Researcher: The target is a bacterial plasmid stabilization protein, and the binder is a nanobody.

Target sequence: MIEIVWGPRFKRAYKKKLKQYPEIKQQLSAALNLFAKNPYHPLLKTHKLGGPLKWNYAFSLGYDLRVVFKFLDKEEVFLETIGTHEEVY

Starting nanobody, numbered sequentially: QVQLQESGGGLVQPGGSLRLSCAASGFTVDDYAMGWFRQAPGKEREFVAASLNPDLRTNYADSVKGRFTISTDNAKNTVYLQMNSLNSGDTAVYYCAASRVFYWRGRRPSRYDYWGQGTQVTVSS

The two are predicted to dock like this:
């Protein structure tokens, strides 16, 4: 199983989004359980980013939200931030 | 600077209960991942429980699920481990630990930056 590190930008962004959309608590919890087993689980819609974010990936939640992350190694990932398409890209 | 002080250990009969406390100073427990580990004689230190995000996730070792509960009191800046239905396999030194970084699993001792000195829990008839 993959260990998932919460970065400081992710923690701040998540706290803000949780106030706005309380339901993301359950959505993120479910997504991270799937992610820990398989980062490419079909429900996550994980995809690689380009341009200035070429070292990053994103997976999807509701409310047009996505989680941006990077691999630290084959068993550890770092969550960079969470936000809408416009906030992230 | 973060400092951790465990208390509440002692001798208890099988089936009994204890509540361990971990008083934190220097920072709020809300900003840290907080964990409990234990080490029995002749064994490696093992994961017991973690409060990995105060809004989202606790995690428990399979051997303690349903019997132990990690919780926090932010006003006292203290983390608790409520231990119920204790058995001889729970005898160990219990350690409180803190990490500046939140983890989803939080089971690796090497990921924790700060440790208390430990408190002995002994379960005997």

Modeller: Every structure and every effect on binding discussed here is a computed prediction, not a measurement.

Researcher: What happens with N53Y and L56D in the binder's CDR2?

Modeller: Computed binding stays about level. The binder's Asn53 and Leu56 originally rest against target Trp6, with Leu56 also reaching target Lys25. Aspartate seems a poor partner for an indole ring, but the new pose is too uncertain to explain the tie. The start remains the working design.

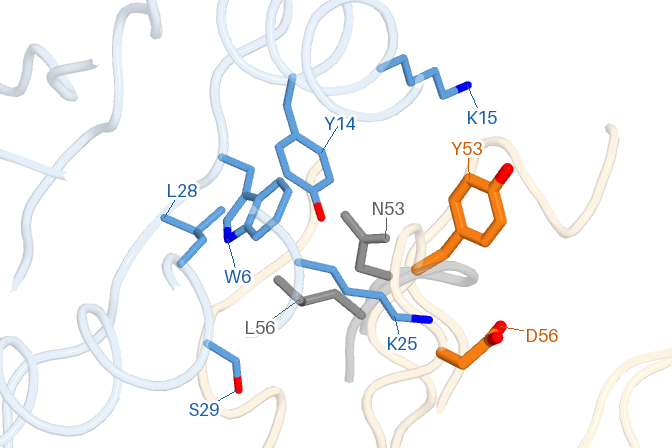
L56D and N53Y overlaid on the earlier pose near target Trp6 and Lys25, with old side chains gray, new ones orange and target residues blue. Here and below, any dashes link polar atoms that lie close in one sampled model; the discussion ignores those that don't recur across predictions.

Researcher: And L56Y with F102N, in CDR3?

Modeller: That design ranks worse and is set aside. Binder Phe102 makes a backbone hydrogen bond with target Trp6 and lies against Trp6 and Lys11. Asparagine offers much less nonpolar surface, though tyrosine replacing Leu56 could also be responsible, and the pose is unresolved.

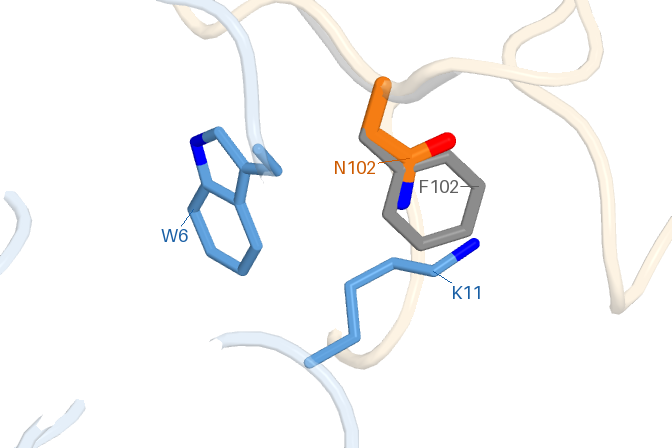
F102N beside target Trp6 and Lys11.

Researcher: How about F102Q and R108Y?

Modeller: The pair is predicted to impair binding. Glutamine puts a polar group where the ring covered target Trp6, and tyrosine cannot reproduce binder Arg108's salt bridge to target Glu75. With no reliable pose, either could be the cause.

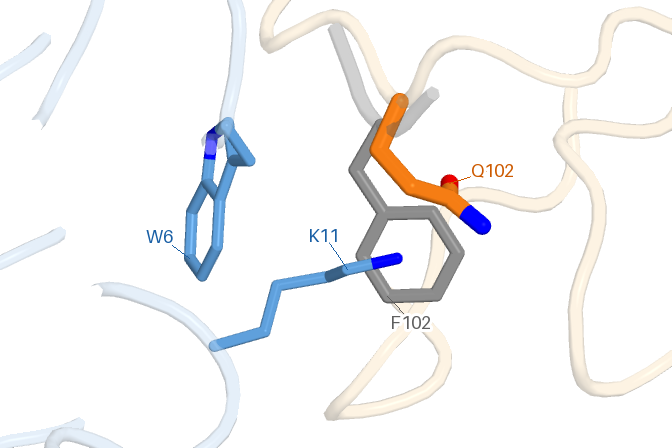
F102Q with target Trp6 and Lys11.

Researcher: What do F102V and Y103N do?

Modeller: Computed binding goes down. Binder Tyr103 lies over Glu3 and Val5 on a target strand, so this design shrinks neighbouring side chains that both cover that strand. Lost surface is a plausible reason, though the placement is uncertain.

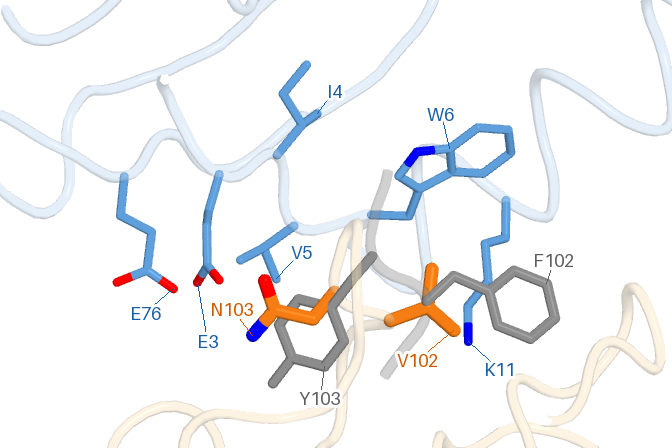
F102V and Y103N near target Glu3, Val5, Trp6 and Lys11.

Researcher: What about L56V with W104N?

Modeller: It ranks worse, without a trustworthy pose. Binder Trp104 hydrogen-bonds through its backbone to target Glu3 and Ile4, nestles among Ile4, Trp6, Ser29 and Leu32, and hydrogen-bonds to Asn33. Asparagine probably cannot fill that space between strand and helix, although shortening Leu56 may contribute.

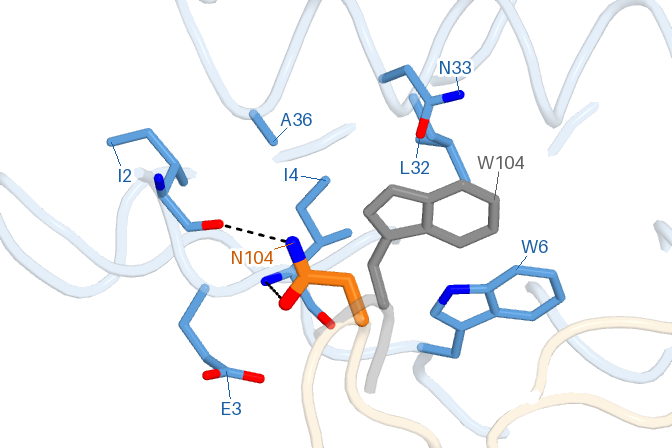
W104N among target Ile4, Trp6, Leu32 and Asn33.

Researcher: Take L56A, R105K and R108Y together.

Modeller: They are predicted to impair binding, so the start still stands. Alanine trims the binder's contact surface at 56, and tyrosine removes the charge paired with target Glu75. Lysine keeps the charge of binder Arg105, which lies against target Met1 and Glu3. The pose is too doubtful to apportion blame.

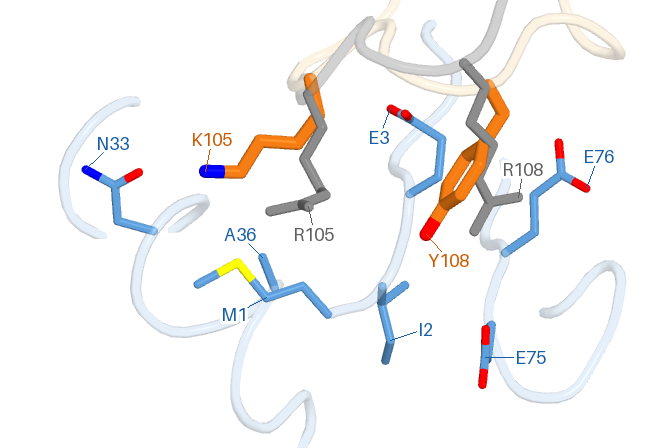
R105K and R108Y near target Met1, Glu3 and Glu75.

Researcher: What follows from D55G and R111Y?

Modeller: Computed binding goes up sharply, and this becomes the working design. Binder Gly55 keeps the backbone hydrogen bond to target Lys25, which needs no side chain. Binder Tyr111 trades arginine's salt bridge with target Glu76 for a hydrogen bond and leans on target Glu3. Elsewhere, binder Asp31 gains a salt bridge to target Lys11, while binder Val101 slips off target Val5. A freer CDR2 or the added ring could each explain the gain.

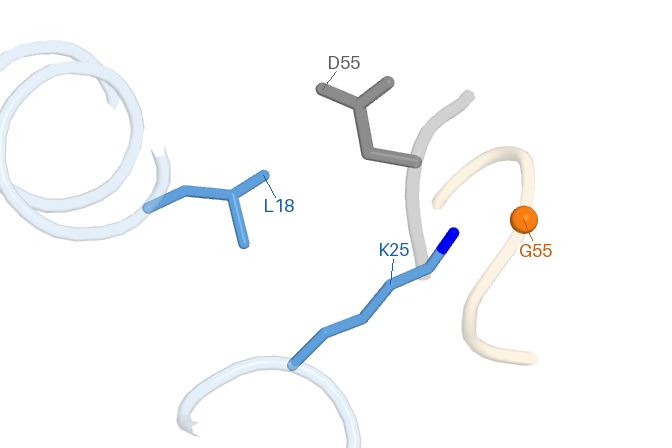
D55G near target Leu18 and Lys25.

Researcher: How do D31S, F102L and R107E fare?

Modeller: Far worse in the ranking, with no dependable pose. Serine gives up the salt bridges from Asp31, in the binder's CDR1, to target Lys11 and Lys15, which may be costly. Leucine also reshapes the contact with target Trp6, while binder Arg107 has no stable contact to lose.

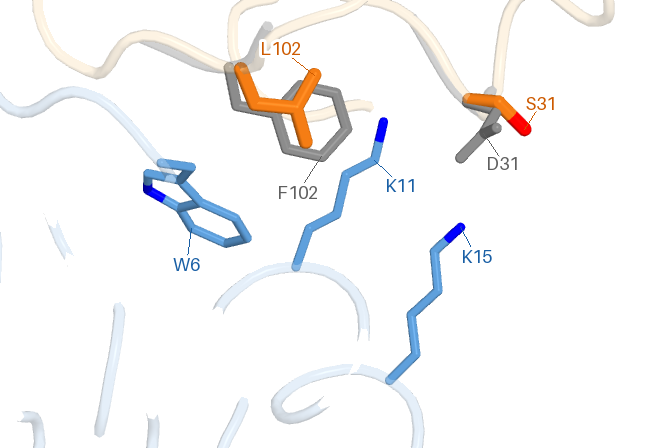
F102L and D31S overlaid on the earlier pose, with target Trp6, Lys11 and Lys15.

Researcher: And F102I with R105S?

Modeller: These are predicted to improve binding, and both join the working design. Binder Ile102 retains the backbone bond to target Trp6 and the contacts with Trp6 and Lys11, so a ring is not required. Binder Ser105 gives up arginine's packing against target Met1 and Glu3, but keeps the backbone bond to Glu3 and adds a side-chain one, a natural role for a hydroxyl.

Around them, binder Tyr111 also bonds to Glu3 and Trp104 settles against Trp6, while binder Asn53 loosens from Trp6 and Gly106 loses its bond to Glu3. Neither substitution can be credited alone.

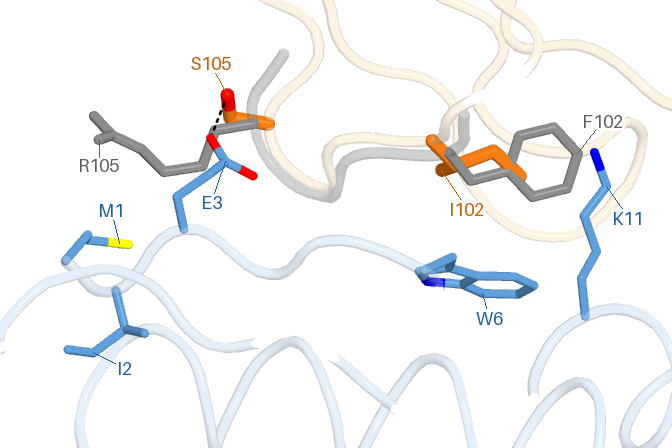
F102I and R105S with target Glu3, Trp6 and Lys11.

Researcher: What about P54M and Y111D?

Modeller: Computed binding goes down steeply, so neither is kept. Binder Pro54 only grazes target Lys25, whereas methionine reaches target Tyr14 and Lys15 and bonds to Lys25 through its backbone. But binder Asp111 replaces tyrosine's hydrogen bond and packing with a negative charge beside target Glu3. That repulsion probably outweighs the added contacts.

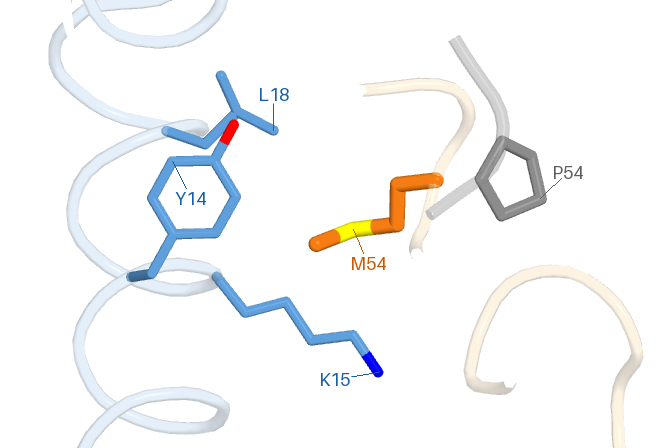
P54M near target Tyr14, Lys15 and Leu18.

Researcher: What comes of G55T, R57I and R100S?

Modeller: The design ranks worse and is dropped. Binder Thr55 now meets target Trp6 and Pro54 meets target Lys15, but binder Leu56 loses Trp6. Binder Ile57 touches target Ser29 in place of arginine's hydrogen bond to Asn33, and binder Ser100 keeps the backbone bond to target Lys11. The shifted CDR2 may simply fit less well.

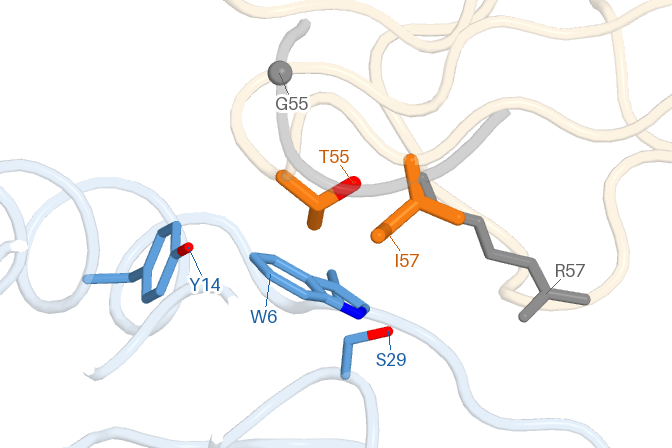
G55T and R57I near target Trp6, Tyr14 and Ser29, with the old binder overlaid on the new pose.

Researcher: Consider D31F, P54W and L56Q.

Modeller: They are predicted to impair binding severely, and the pose becomes unreliable. Phenylalanine removes the charge facing target Lys11 and Lys15, tryptophan adds bulk to CDR2, and polar glutamine replaces a leucine lying against target Trp6, Lys25 and Ser29. Any of these could hurt.

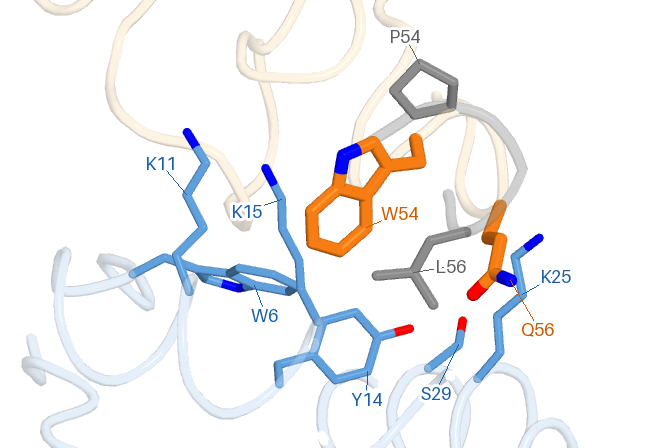
L56Q and P54W overlaid on the earlier pose, near target Trp6, Tyr14, Lys25 and Ser29.

Researcher: And D31N, G55S and Y103G?

Modeller: That design ranks far worse, again with no clear placement. Asparagine resembles aspartate but cannot form salt bridges with the target lysines, and glycine strips away the ring covering target Glu3 and Val5. Both look more disruptive than serine at binder position 55, which only brushes target Lys25, but that is inference.

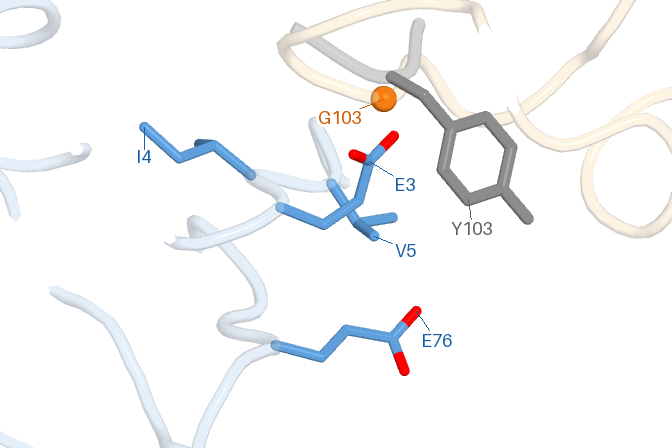
Y103G near target Glu3, Ile4 and Val5.

Researcher: What do R57K, I102V and W104F give?

Modeller: A large drop in computed binding, although each is conservative. Phenylalanine is smaller than tryptophan and lacks the ring nitrogen that can bond to target Asn33. Valine offers target Trp6 less surface, and lysine may miss binder Arg57's bond to Asn33. The uncertain pose cannot separate these effects.

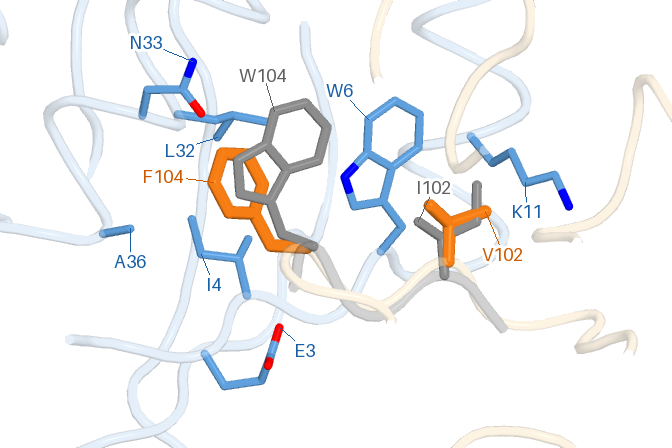
W104F and I102V overlaid on the earlier pose, among target Ile4, Trp6, Leu32 and Asn33.

Researcher: How about N53A, P54G and R100D?

Modeller: Computed binding goes up, and all three enter the working design. Binder Asp100 keeps the backbone bond to target Lys11 and adds a salt bridge, where arginine brought a like charge. Binder Ala53 sits against target Trp6, which asparagine only skimmed, and Gly54 stays marginal to target Lys25. Binder Arg57 loses its bond to target Asn33. Charge matching and a snugger CDR2 may both help.

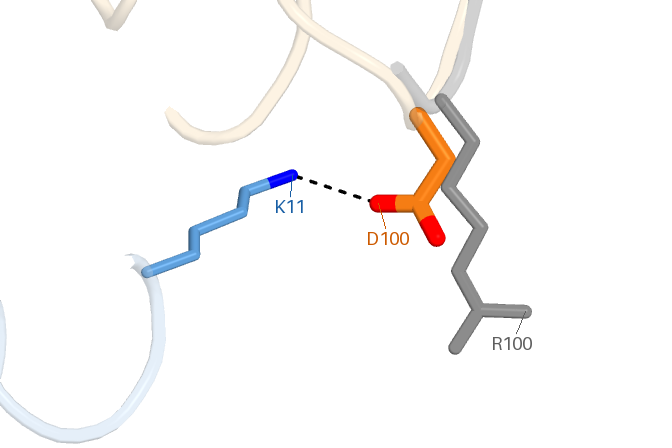
R100D beside target Lys11.

Researcher: What happens with L52I, R57S and D113N?

Modeller: The design ranks better and becomes the working design. The contacts do not explain why: binder positions 52 and 113 have no lasting target contact before or after, and Ser57, like the arginine, only grazes target Asn33.

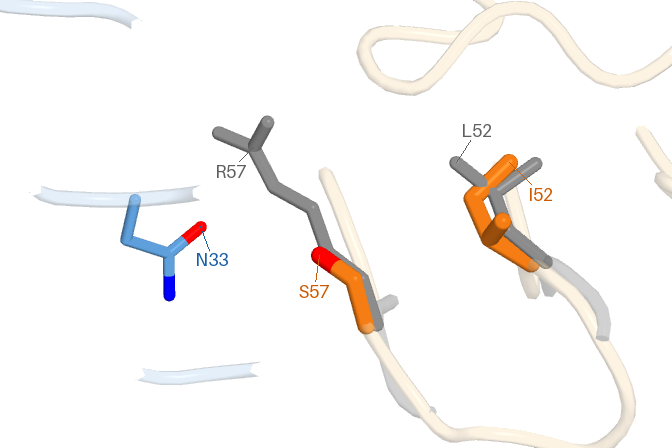
R57S and L52I, with target Asn33.

Researcher: And Y32Q with V101I?

Modeller: Computed binding is essentially unchanged, so neither is adopted. Binder Gln32 hydrogen-bonds to target Lys11, which tyrosine hardly reached, and Ile101 stays as marginal to target Val5 as valine. An extra hydrogen bond need not help, perhaps because it displaces one to water.

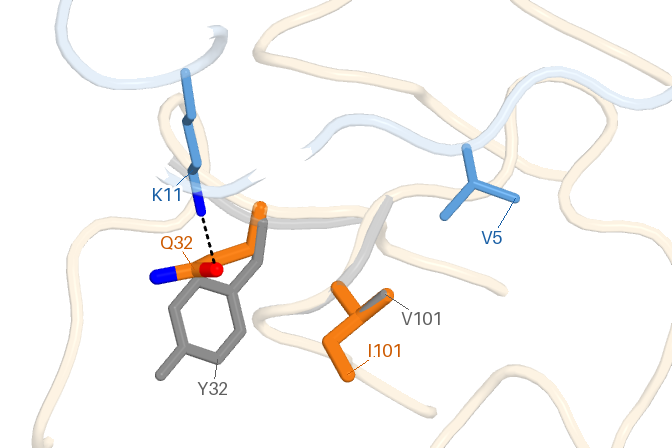
Y32Q and V101I near target Val5 and Lys11.

Researcher: Which design comes out best overall?

Modeller: The one carrying L52I, N53A, P54G, D55G, R57S, R100D, F102I, R105S, R111Y and D113N. It ranks far better than the start, and its predicted interface is confident.

Final sequence: QVQLQESGGGLVQPGGSLRLSCAASGFTVDDYAMGWFRQAPGKEREFVAASIAGGLSTNYADSVKGRFTISTDNAKNTVYLQMNSLNSGDTAVYYCAASDVIYWSGRRPSYYNYWGQGTQVTVSS

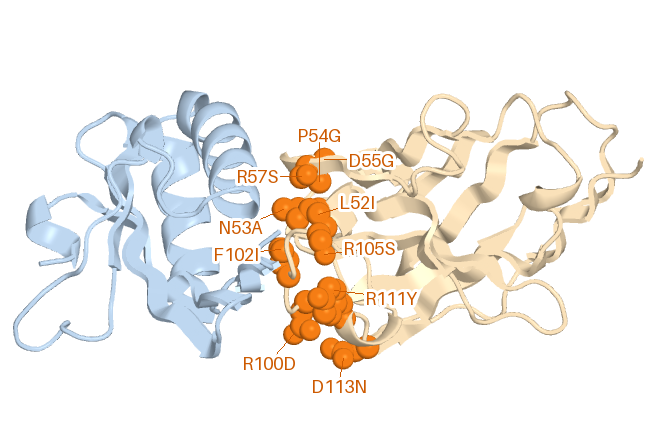
The final complex, with the target pale blue, the binder pale orange and side chains that differ from the start as orange spheres.

Researcher: So what does this target want from a binder?

Modeller: The predictions favor a CDR3 that pairs its backbone with the target strand from Glu3 to Trp6. On the binder, that means hydrophobic Ile102 against Trp6, Tyr103 over Glu3 and Val5, and Trp104 between the strand and the helix bearing Leu32 and Asn33. Binder Ser105 and Tyr111 supply neutral hydrogen-bond donors to Glu3.

Near target Lys11 and Lys15, they favor acidic binder residues. Asp31 bridges to Lys15, and both it and Asp100 bond to Lys11 through the backbone, although their salt bridges to Lys11 do not persist in the final model. In CDR2, they favor small residues at 53 to 55, with Ala53 and Leu56 against target Trp6.

They argue against a negative charge at binder position 111, removing the charge at 31, polar residues at 102, and shrinking 103 or 104. Since every substitution comes with others, these are patterns across designs and not isolated effects.